The target is a putative toxin-antitoxin system toxin component of the PIN family, from Candidatus Altarchaeota.

Target sequence: MVTVVVDTNLFIAGRFNTQSSSNKILDWVVEGTVSAVYSPQIKDENLFILQKVNPPRDFVDKIFKYYNCPHNTLVRPKKRTSACQDKSDNRYLEAAVEGGADYVISNDHHLLDIGEYCGVKILRPGEFTRKIQRKVVVE

Starting binder: MSKLTKREKLIKENARQLRIIIRDVKGAIAEATNMSKKYRKELEKNVKKFKKLLAKVKKVEPKEMQKRIDKVWDKILATLERFAASQ

The predicted pose of the binder on its target:
């Protein structure tokens, strides 16, 4: 099972563009195609911004399923990192390492410029969807 | 460590909200390769307004700052809704 940390900006992109790779990734997490790791801090930030974007009921239901999926993992990272110059972005790396994630998926250049951290690869949403779709096509 | 006044806590919360909004809206714009130049320019203009508000976050009364944040946010939300409807 591929395990990811999902940057909160994917939820905003998915909320306003149902055709986006971000929305596809959120669907894959809810469906159980991939597993997600998050921390209380990541969840709190995400729920804050999501209430401000006035999501329709079906997106609210998706968020509820996302945070109640048994294949997703809440972690409380104990190790800190300063690998990202933007301090607020380090929480995604900390959660990824603590939860054993394969990828961090983000549109944030500060994270993307790192490329890889402690075996965790940082990908754009479209890069990740192409990687997973290729895997599914190859029997 | 509990030395923050109520005013200082509100200022910090406003700054946190601004940083989250700026970061997440910029990310959504970056992913939306099919967004028209008109919608992209409108969003970028209002993100710039948020950056200016963030620069003033300690200088403006926190409740007034929240009102200013909400006003700019309403414009961003309207543009994002028009973009969503065009899909």
């Amino acid at each position: 099972m591929v395990t990811v940390v999902v940057d909160t900006n994917l939820f905003i992109a998915g909320r306003f563009n149902t055709q986006s790779s971000s929305n596809k990734i959120l669907d894959w997490v809810v469906e159980g195609t991939v597993s997600a790791v998050y921390s209380p801090q990541i969840k709190d930030e995400n729920l804050f911004i999501l209430q401000k974007v006035n999501p329709p009921r079906d997106f609210v239901d998706k968020i509820f399923k996302y945070y109640n999926c048994p294949h997703n993992t809440l972690v409380r990272p104990k190790k800190r990192t300063s690998a990202c110059q933007d301090k607020s972005d380090n929480r995604y790396l900390e959660a990824a390492v603590e939860g054993g994630a394969d990828y961090v998926i983000s549109n944030d250049h500060h994270l993307l410029d790192i490329g890889e951290y402690c075996g965790v690869k940082i990908l754009r949403p479209g890069e990740f969807t192409r990687k997973i779709q290729r895997k599914v096509v190859v029997e | 460590m509990s030395k923050l006044t109520k005013r200082e806590k509100l200022i910090k919360e406003n700054a946190r909200q601004l940083r989250i909004i700026i970061r997440d809206v910029k990310g959504a714009i970056a992913e939306a390769t099919n967004m028209s130049k008109k919608y992209r320019k409108e969003l970028e203009k209002n993100v710039k307004k948020f950056k200016k508000l963030l620069a003033k976050v300690k200088k403006v009364e926190p409740k007034e700052m929240q009102k200013r944040i909400d006003k700019v946010w309403d414009k961003i939300l309207a543009t994002l809704e028009r973009f969503a409807a065009s899909q």

All structures here are computed rather than measured, and each binding change reflects how a prediction model scores the variant's interface.

## Step 1: Position 21

What happens on swapping the binder's isoleucine 21 to leucine, in helix 1?

Prediction: The swap is expected to help. Ile21 lies against the target's Lys52, whereas Leu21 rests on the target's Phe48. The aromatic ring may be a better nonpolar partner, outweighing a contact lost between binder Trp73 and target Val53. Leu21 is carried forward.

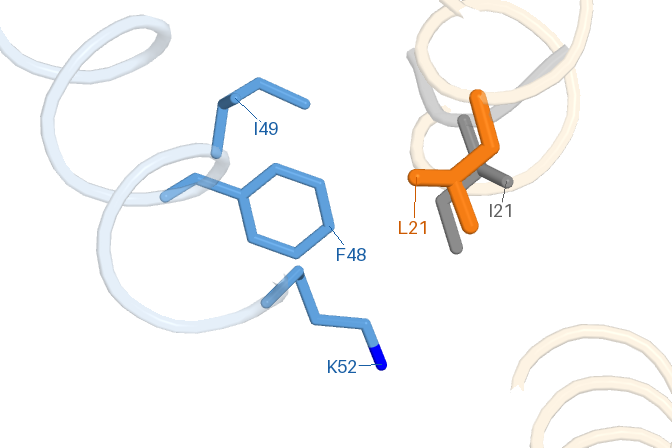
Isoleucine 21 to leucine near target Phe48, Ile49 and Lys52, with the old side chain gray, the new one orange and target residues blue. Dashes in these pictures mark polar contacts in a single prediction; a bond that most other predictions lack is treated as absent in the text.

## Step 2: Positions 20, 27, 28 and 31

How does the binder fare with isoleucine 20 to phenylalanine, glycine 27 to valine, alanine 28 to glutamate and glutamate 31 to histidine, all in helix 1?

Prediction: It is inferior by the score to the best design so far. His31 keeps a hydrogen bond to target Asn107 but loses Glu31's bonds to target Ser21 and Ser22. Binder positions 20 and 28 lose target Ile49 and Ala13, respectively, while Val27 presses against the target's Asn9, Asn107 and Asp108. No one swap can be blamed, and all are dropped.

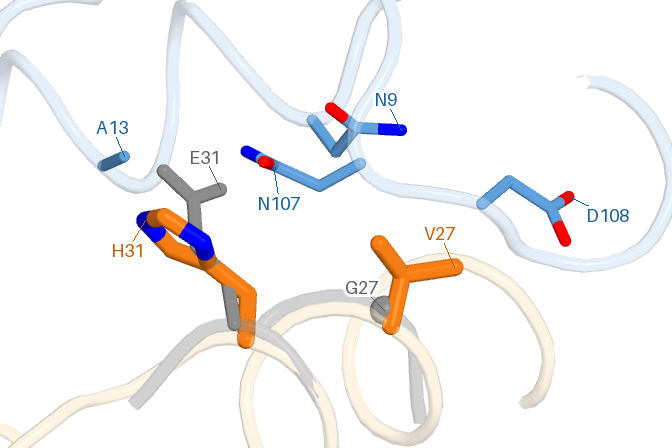
Glutamate 31 to histidine and glycine 27 to valine near target Asn9, Ala13, Asn107 and Asp108, with the old binder laid onto the new pose.

## Step 3: Position 23

What follows from swapping arginine 23 to asparagine in the binder's first helix?

Prediction: The score is about level. Arg23 forms salt bridges with the target's Asp7, Asp89 and Asp108. The shorter, neutral Asn23 instead hydrogen-bonds to target Asp7 and Asn9, which may compensate. Arg23 stays.

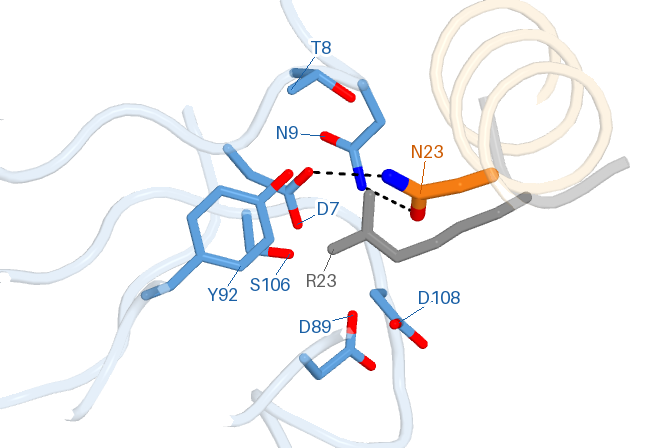
Arginine 23 to asparagine, with target residues including Asp7, Asn9, Asp89 and Asp108.

## Step 4: Position 28

What does alanine 28 to phenylalanine do in the same helix?

Prediction: It is predicted to boost binding. Ala28 touches the target's Ile12 and Ala13, and the ring keeps both while reaching target Phe16 and Asn17. Binder Leu80 also gains contact with Ile12. Fuller coverage of this largely nonpolar patch is the likely benefit. Phe28 joins Leu21 in the best design so far.

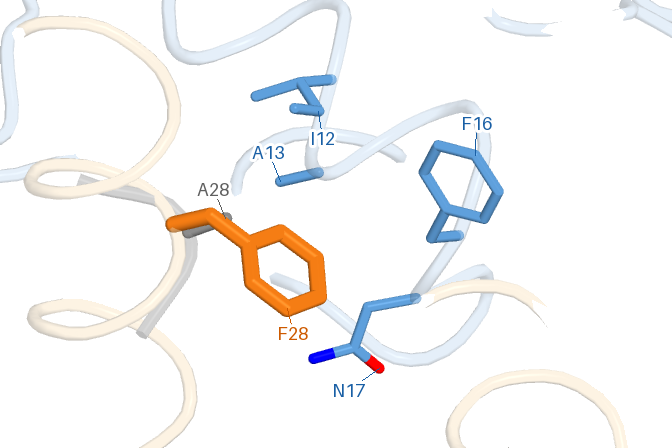
Alanine 28 to phenylalanine beside target Ile12, Ala13, Phe16 and Asn17.

## Step 5: Position 27

One residue earlier in the binder, what comes of glycine 27 to glutamine?

Prediction: The swap is expected to hurt badly. Gly27 only grazes the target's Asn9 and Asn107. Gln27 adds hydrogen bonds to target Asp7 and the backbone of Asn107 and Asp108, but binder Asp24 loses target Thr8 and Ile49, and binder Leu80 loses target Ile12. A long side chain here may disturb how the helix sits. Glycine stays.

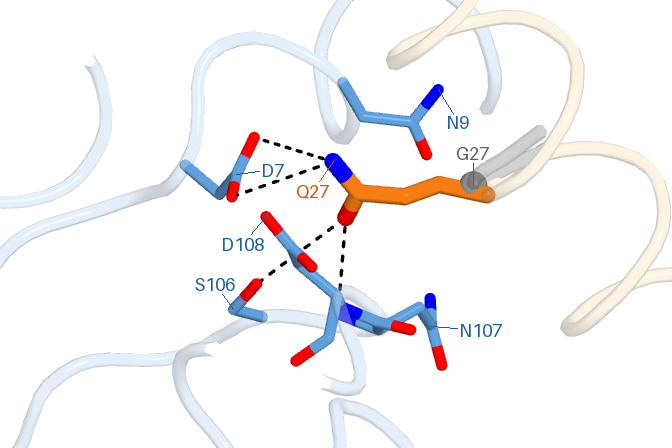
Glycine 27 to glutamine among target Asp7, Asn9, Ser106, Asn107 and Asp108.

## Step 6: Position 78

In the binder's third helix, what is the effect of alanine 78 to lysine?

Prediction: Binding is expected to be essentially unchanged. Neither side chain makes steady contact with the target. The salt bridge from binder Glu81 to target Arg15 disappears, apparently at little cost. Ala78 is retained.

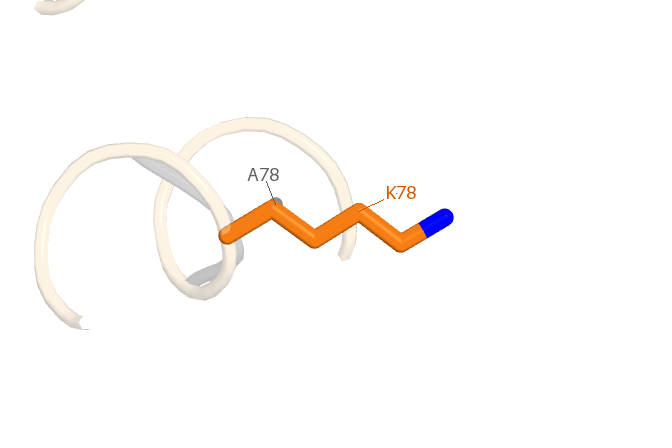
Alanine 78 to lysine, with no target residue close enough to be drawn.

## Step 7: Position 26

How does lysine 26 to serine, in binder helix 1, compare?

Prediction: It scores about the same as the best design so far. Neither residue has a lasting target contact, so the positive charge probably contributes little to the interface. Lys26 remains.

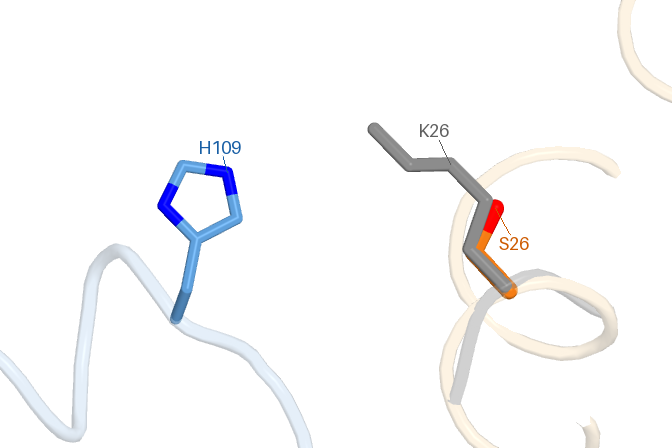
Lysine 26 to serine near target His109.

## Step 8: Positions 10, 24, 28 and 80

What if the binder takes leucine 10 to lysine, aspartate 24 to serine and phenylalanine 28 to leucine in helix 1, plus leucine 80 to methionine in helix 3?

Prediction: Together they leave the score about even. Ser24 removes a negative charge near target Asp7 and touches target Ile12 in place of Thr8, Asn9 and Ile49. Leu28 keeps target Ala13 and Phe16 but loses Ile12 and Asn17. Met80 preserves leucine's contacts, and position 10 has no steady ones. Gains and losses may cancel, and none is kept.

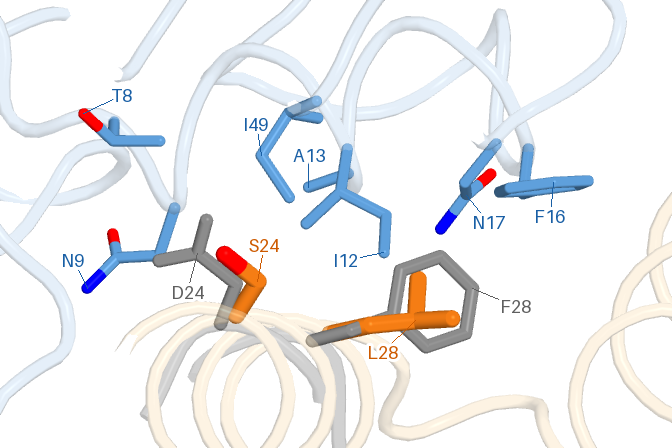
Aspartate 24 to serine and phenylalanine 28 to leucine, with target residues including Thr8, Asn9, Ile12 and Phe16.

## Step 9: Positions 23, 31, 81 and 83

What results from arginine 23 to lysine and glutamate 31 to lysine in binder helix 1, with glutamate 81 to arginine and phenylalanine 83 to leucine in helix 3?

Prediction: The variant is far inferior by the score and cannot be placed reliably on the target, so its contacts are unknown. Two swaps reverse charges, removing the glutamates that bond to target Ser21, Ser22 and Asn107 and to target Arg15. That is a plausible but unproven cause. All four are discarded.

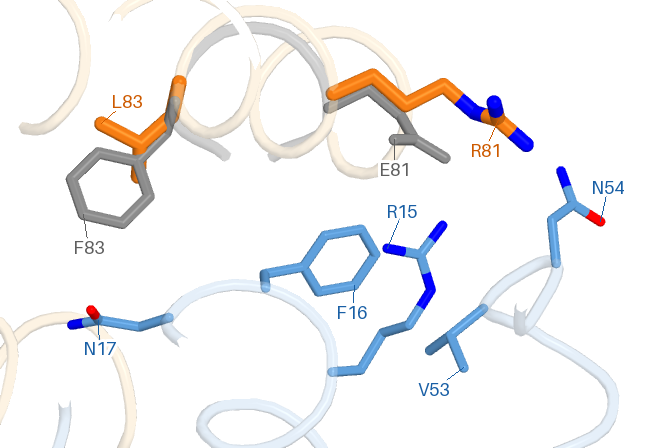
Glutamate 81 to arginine and phenylalanine 83 to leucine near target Arg15, Phe16 and Asn17, with the variant laid onto the earlier design's pose.

## Step 10: Position 31

What happens with glutamate 31 to phenylalanine alone, late in the binder's first helix?

Prediction: It is predicted to diminish binding sharply. Glu31 hydrogen-bonds to the backbone of target Ser21 and Ser22, and also to the side chains of Ser22 and Asn107. Phe31 touches a broad surface, including target Leu10, Ala13 and Pro125, but its ring cannot supply those bonds. The site appears to value polar partners over bulk, and Glu31 stays.

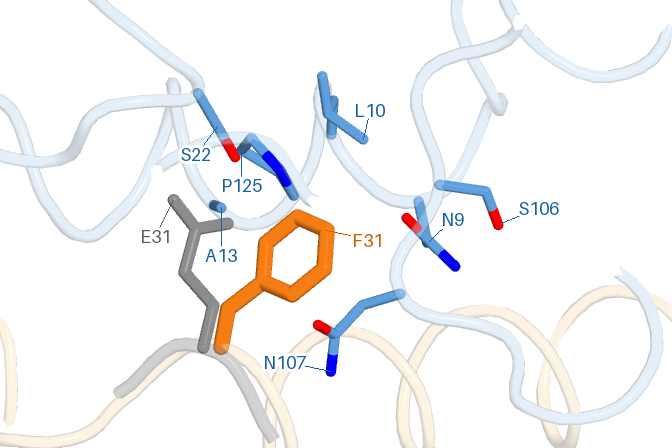
Glutamate 31 to phenylalanine, with target residues including Leu10, Ala13, Ser22, Asn107 and Pro125.

## Step 11: Positions 24, 26, 32 and 81

How does the binder respond to aspartate 24 to lysine, lysine 26 to histidine, alanine 32 to tryptophan in the loop after helix 1, and glutamate 81 to tyrosine?

Prediction: The set is expected to hurt greatly. Lys24 gains salt bridges to target Asp7 and Glu45, and Trp32 lies against target Ala13 and Asn17. However, binder Arg23 loses its bridges to target Asp7 and Asp89, and Tyr81 cannot bridge to target Arg15. His26 has no steady contact. The neighbouring positive charges may compete, though no swap is isolated. None is adopted.

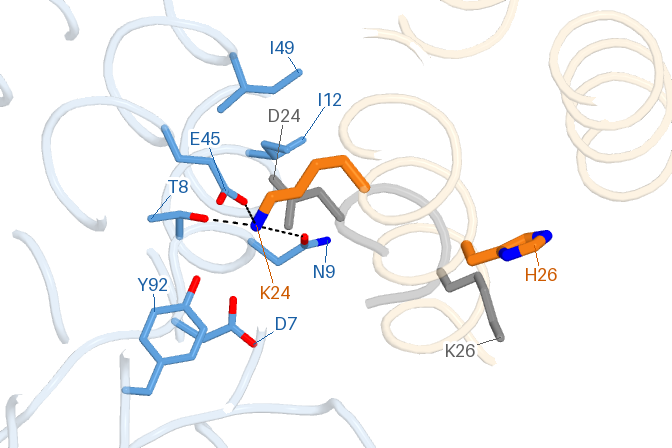
Aspartate 24 to lysine and lysine 26 to histidine, with target residues including Asp7, Thr8, Asn9 and Glu45.

## Step 12: Positions 24, 28, 31 and 32

What about combining the binder swaps aspartate 24 to glutamate, phenylalanine 28 to alanine, glutamate 31 to phenylalanine and alanine 32 to leucine?

Prediction: The combination is inferior by the score. Glu24 reaches target Arg91 for a salt bridge but remains near the like-charged target Asp7, and Leu32 touches target Ala13. These additions probably cannot offset the ring lost at 28 and the hydrogen bonds lost at 31. The best design so far stands.

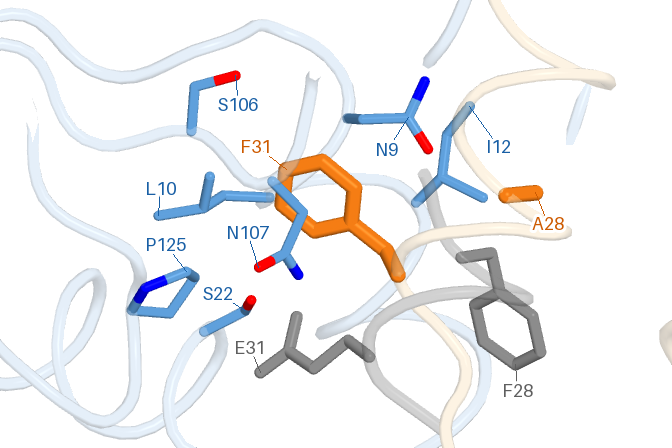
Glutamate 31 to phenylalanine and phenylalanine 28 to alanine, with target residues including Asn9, Ile12, Ser22 and Asn107.

## Step 13: Position 30

What does alanine 30 to isoleucine do in binder helix 1?

Prediction: Little change in binding is expected. Ala30 brushes the target's Asn107 and Ile30 meets it more fully, but a nonpolar group may gain little against this polar residue. Ala30 is kept.

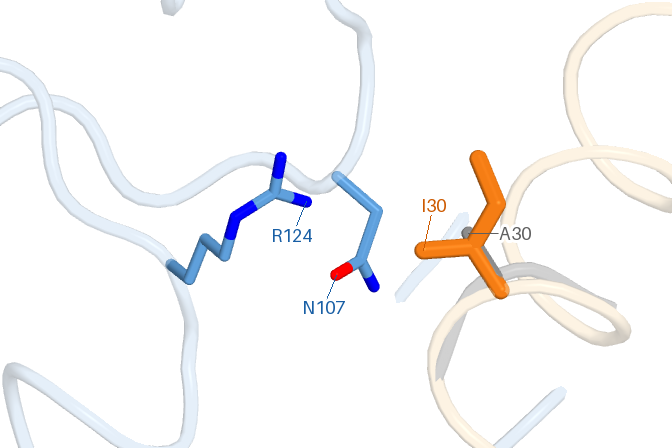
Alanine 30 to isoleucine near target Asn107 and Arg124.

## Step 14: Positions 26, 31, 80 and 87

How do lysine 26 to tyrosine, glutamate 31 to methionine, leucine 80 to tyrosine and glutamine 87 to glutamate, at the binder's tail, perform together?

Prediction: They are predicted to diminish binding steeply. Met31 touches target Asn9, Ala13 and Asn107 without glutamate's hydrogen bonds, and binder Arg23 trades its bridge with target Asp7 for one with Glu45. Contacts at the other three positions hardly change. Step 10 makes the loss of Glu31 the leading suspect. The set is dropped.

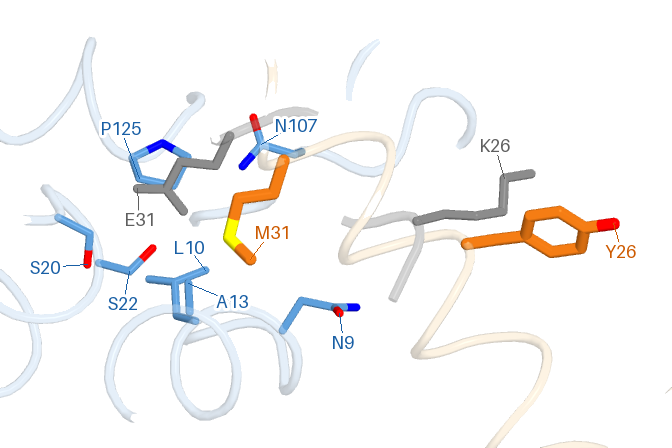
Glutamate 31 to methionine and lysine 26 to tyrosine, with target residues including Asn9, Ala13, Ser22 and Asn107.

## Step 15: Positions 4, 5, 24 and 70

What follows from leucine 4 to alanine, threonine 5 to serine and aspartate 24 to serine in binder helix 1, with aspartate 70 to asparagine in helix 3?

Prediction: The variant is superior by the score. Ser24 rests on target Ile12 and removes the like-charge pairing with target Asp7. Asn70 gives up a salt bridge to target Lys52, while positions 4 and 5 have no steady target contact. Less repulsion is a plausible explanation, but Ser24 is never tested alone and its group in step 8 only breaks even. All four are carried forward.

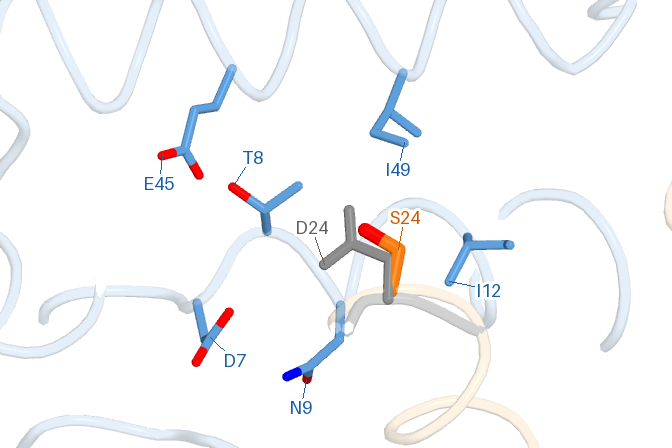
Aspartate 24 to serine, with target residues including Asp7, Asn9, Ile12 and Glu45.

## Step 16: Positions 23, 24, 28 and 83

How does this binder fare with arginine 23 to lysine, serine 24 to glycine, phenylalanine 28 to valine and phenylalanine 83 to leucine?

Prediction: It is much inferior by the score. Lys23 bridges only to target Asp89, losing the bridges to Asp7 and Asp108. Gly24 scarcely reaches the target, Val28 loses target Phe16, and Leu83 loses target Asn17. Every side chain shrinks, and the losses may add up. All are set aside.

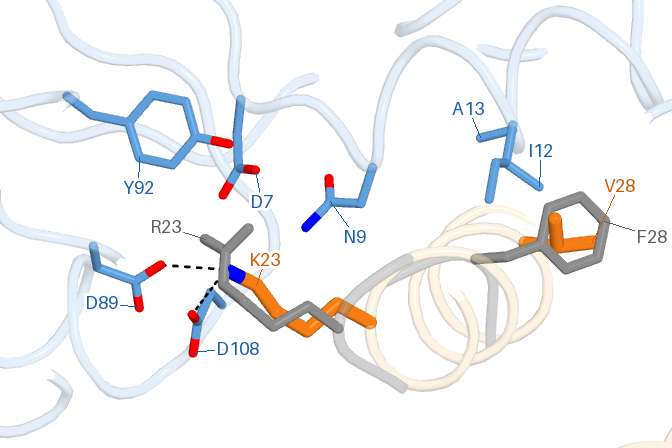
Arginine 23 to lysine and phenylalanine 28 to valine, with target residues including Asp7, Ile12, Asp89 and Asp108.

## Step 17: Position 77

What is the effect of leucine 77 to arginine in binder helix 3?

Prediction: The score barely moves. Leu77 lies against the target's Phe16 and Val53. Arg77 keeps Val53 and trades Phe16 for a hydrogen bond to the backbone of target Lys52, perhaps an even exchange. Leu77 stays.

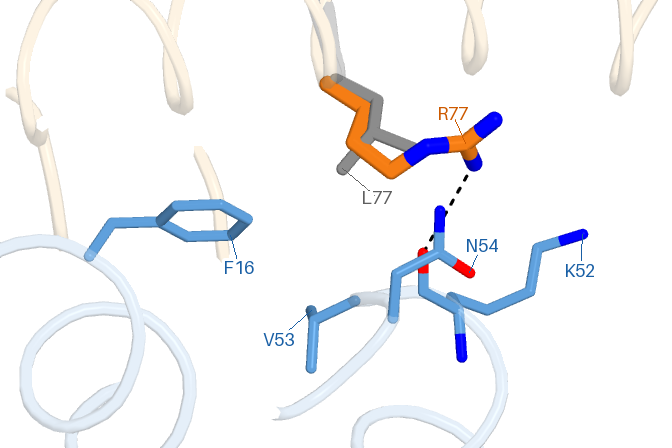
Leucine 77 to arginine near target Phe16, Lys52, Val53 and Asn54.

## What the target wants

The best design overall comes from step 15 and carries Ala4, Ser5, Leu21, Ser24, Phe28 and Asn70. It is far superior to the start by the score, with a confidently modelled interface.

Final binder: MSKASKREKLIKENARQLRILIRSVKGFIAEATNMSKKYRKELEKNVKKFKKLLAKVKKVEPKEMQKRINKVWDKILATLERFAASQ

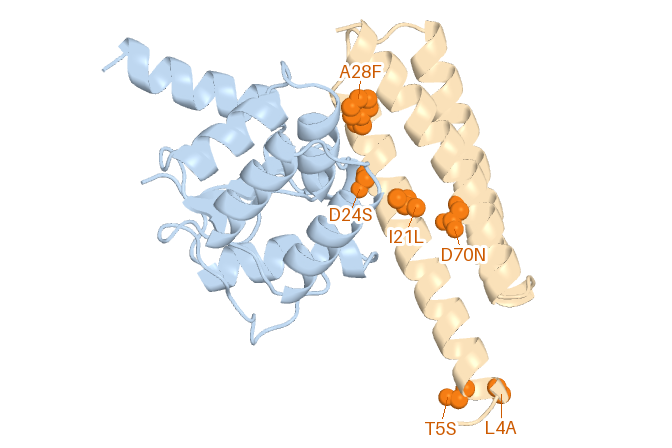
The whole final complex, with the target pale blue, the binder pale orange and side chains that differ from the start as orange spheres.

The predictions favor nonpolar cover for two target patches. Binder Ile20 and Leu21 meet target Phe48, while an aromatic ring at binder position 28 spans target Ile12, Ala13 and Phe16. Binder Leu77, Leu80 and Ala84 also surround Phe16.

At the polar sites, they favor glutamate at binder position 31, bonded to target Ser21, Ser22 and Asn107; every variant replacing it scores lower. Binder Arg23 suits the target's Asp7, Asp89 and Asp108, although asparagine does about as well. Small, neutral serine appears suitable at binder position 24, though the evidence comes only from grouped swaps.

The predictions argue against replacing binder Gly27 with a bulky residue or giving up Glu31's hydrogen bonds for broader packing. The single swaps tried at binder positions 26, 30, 77 and 78 offer no predicted gain.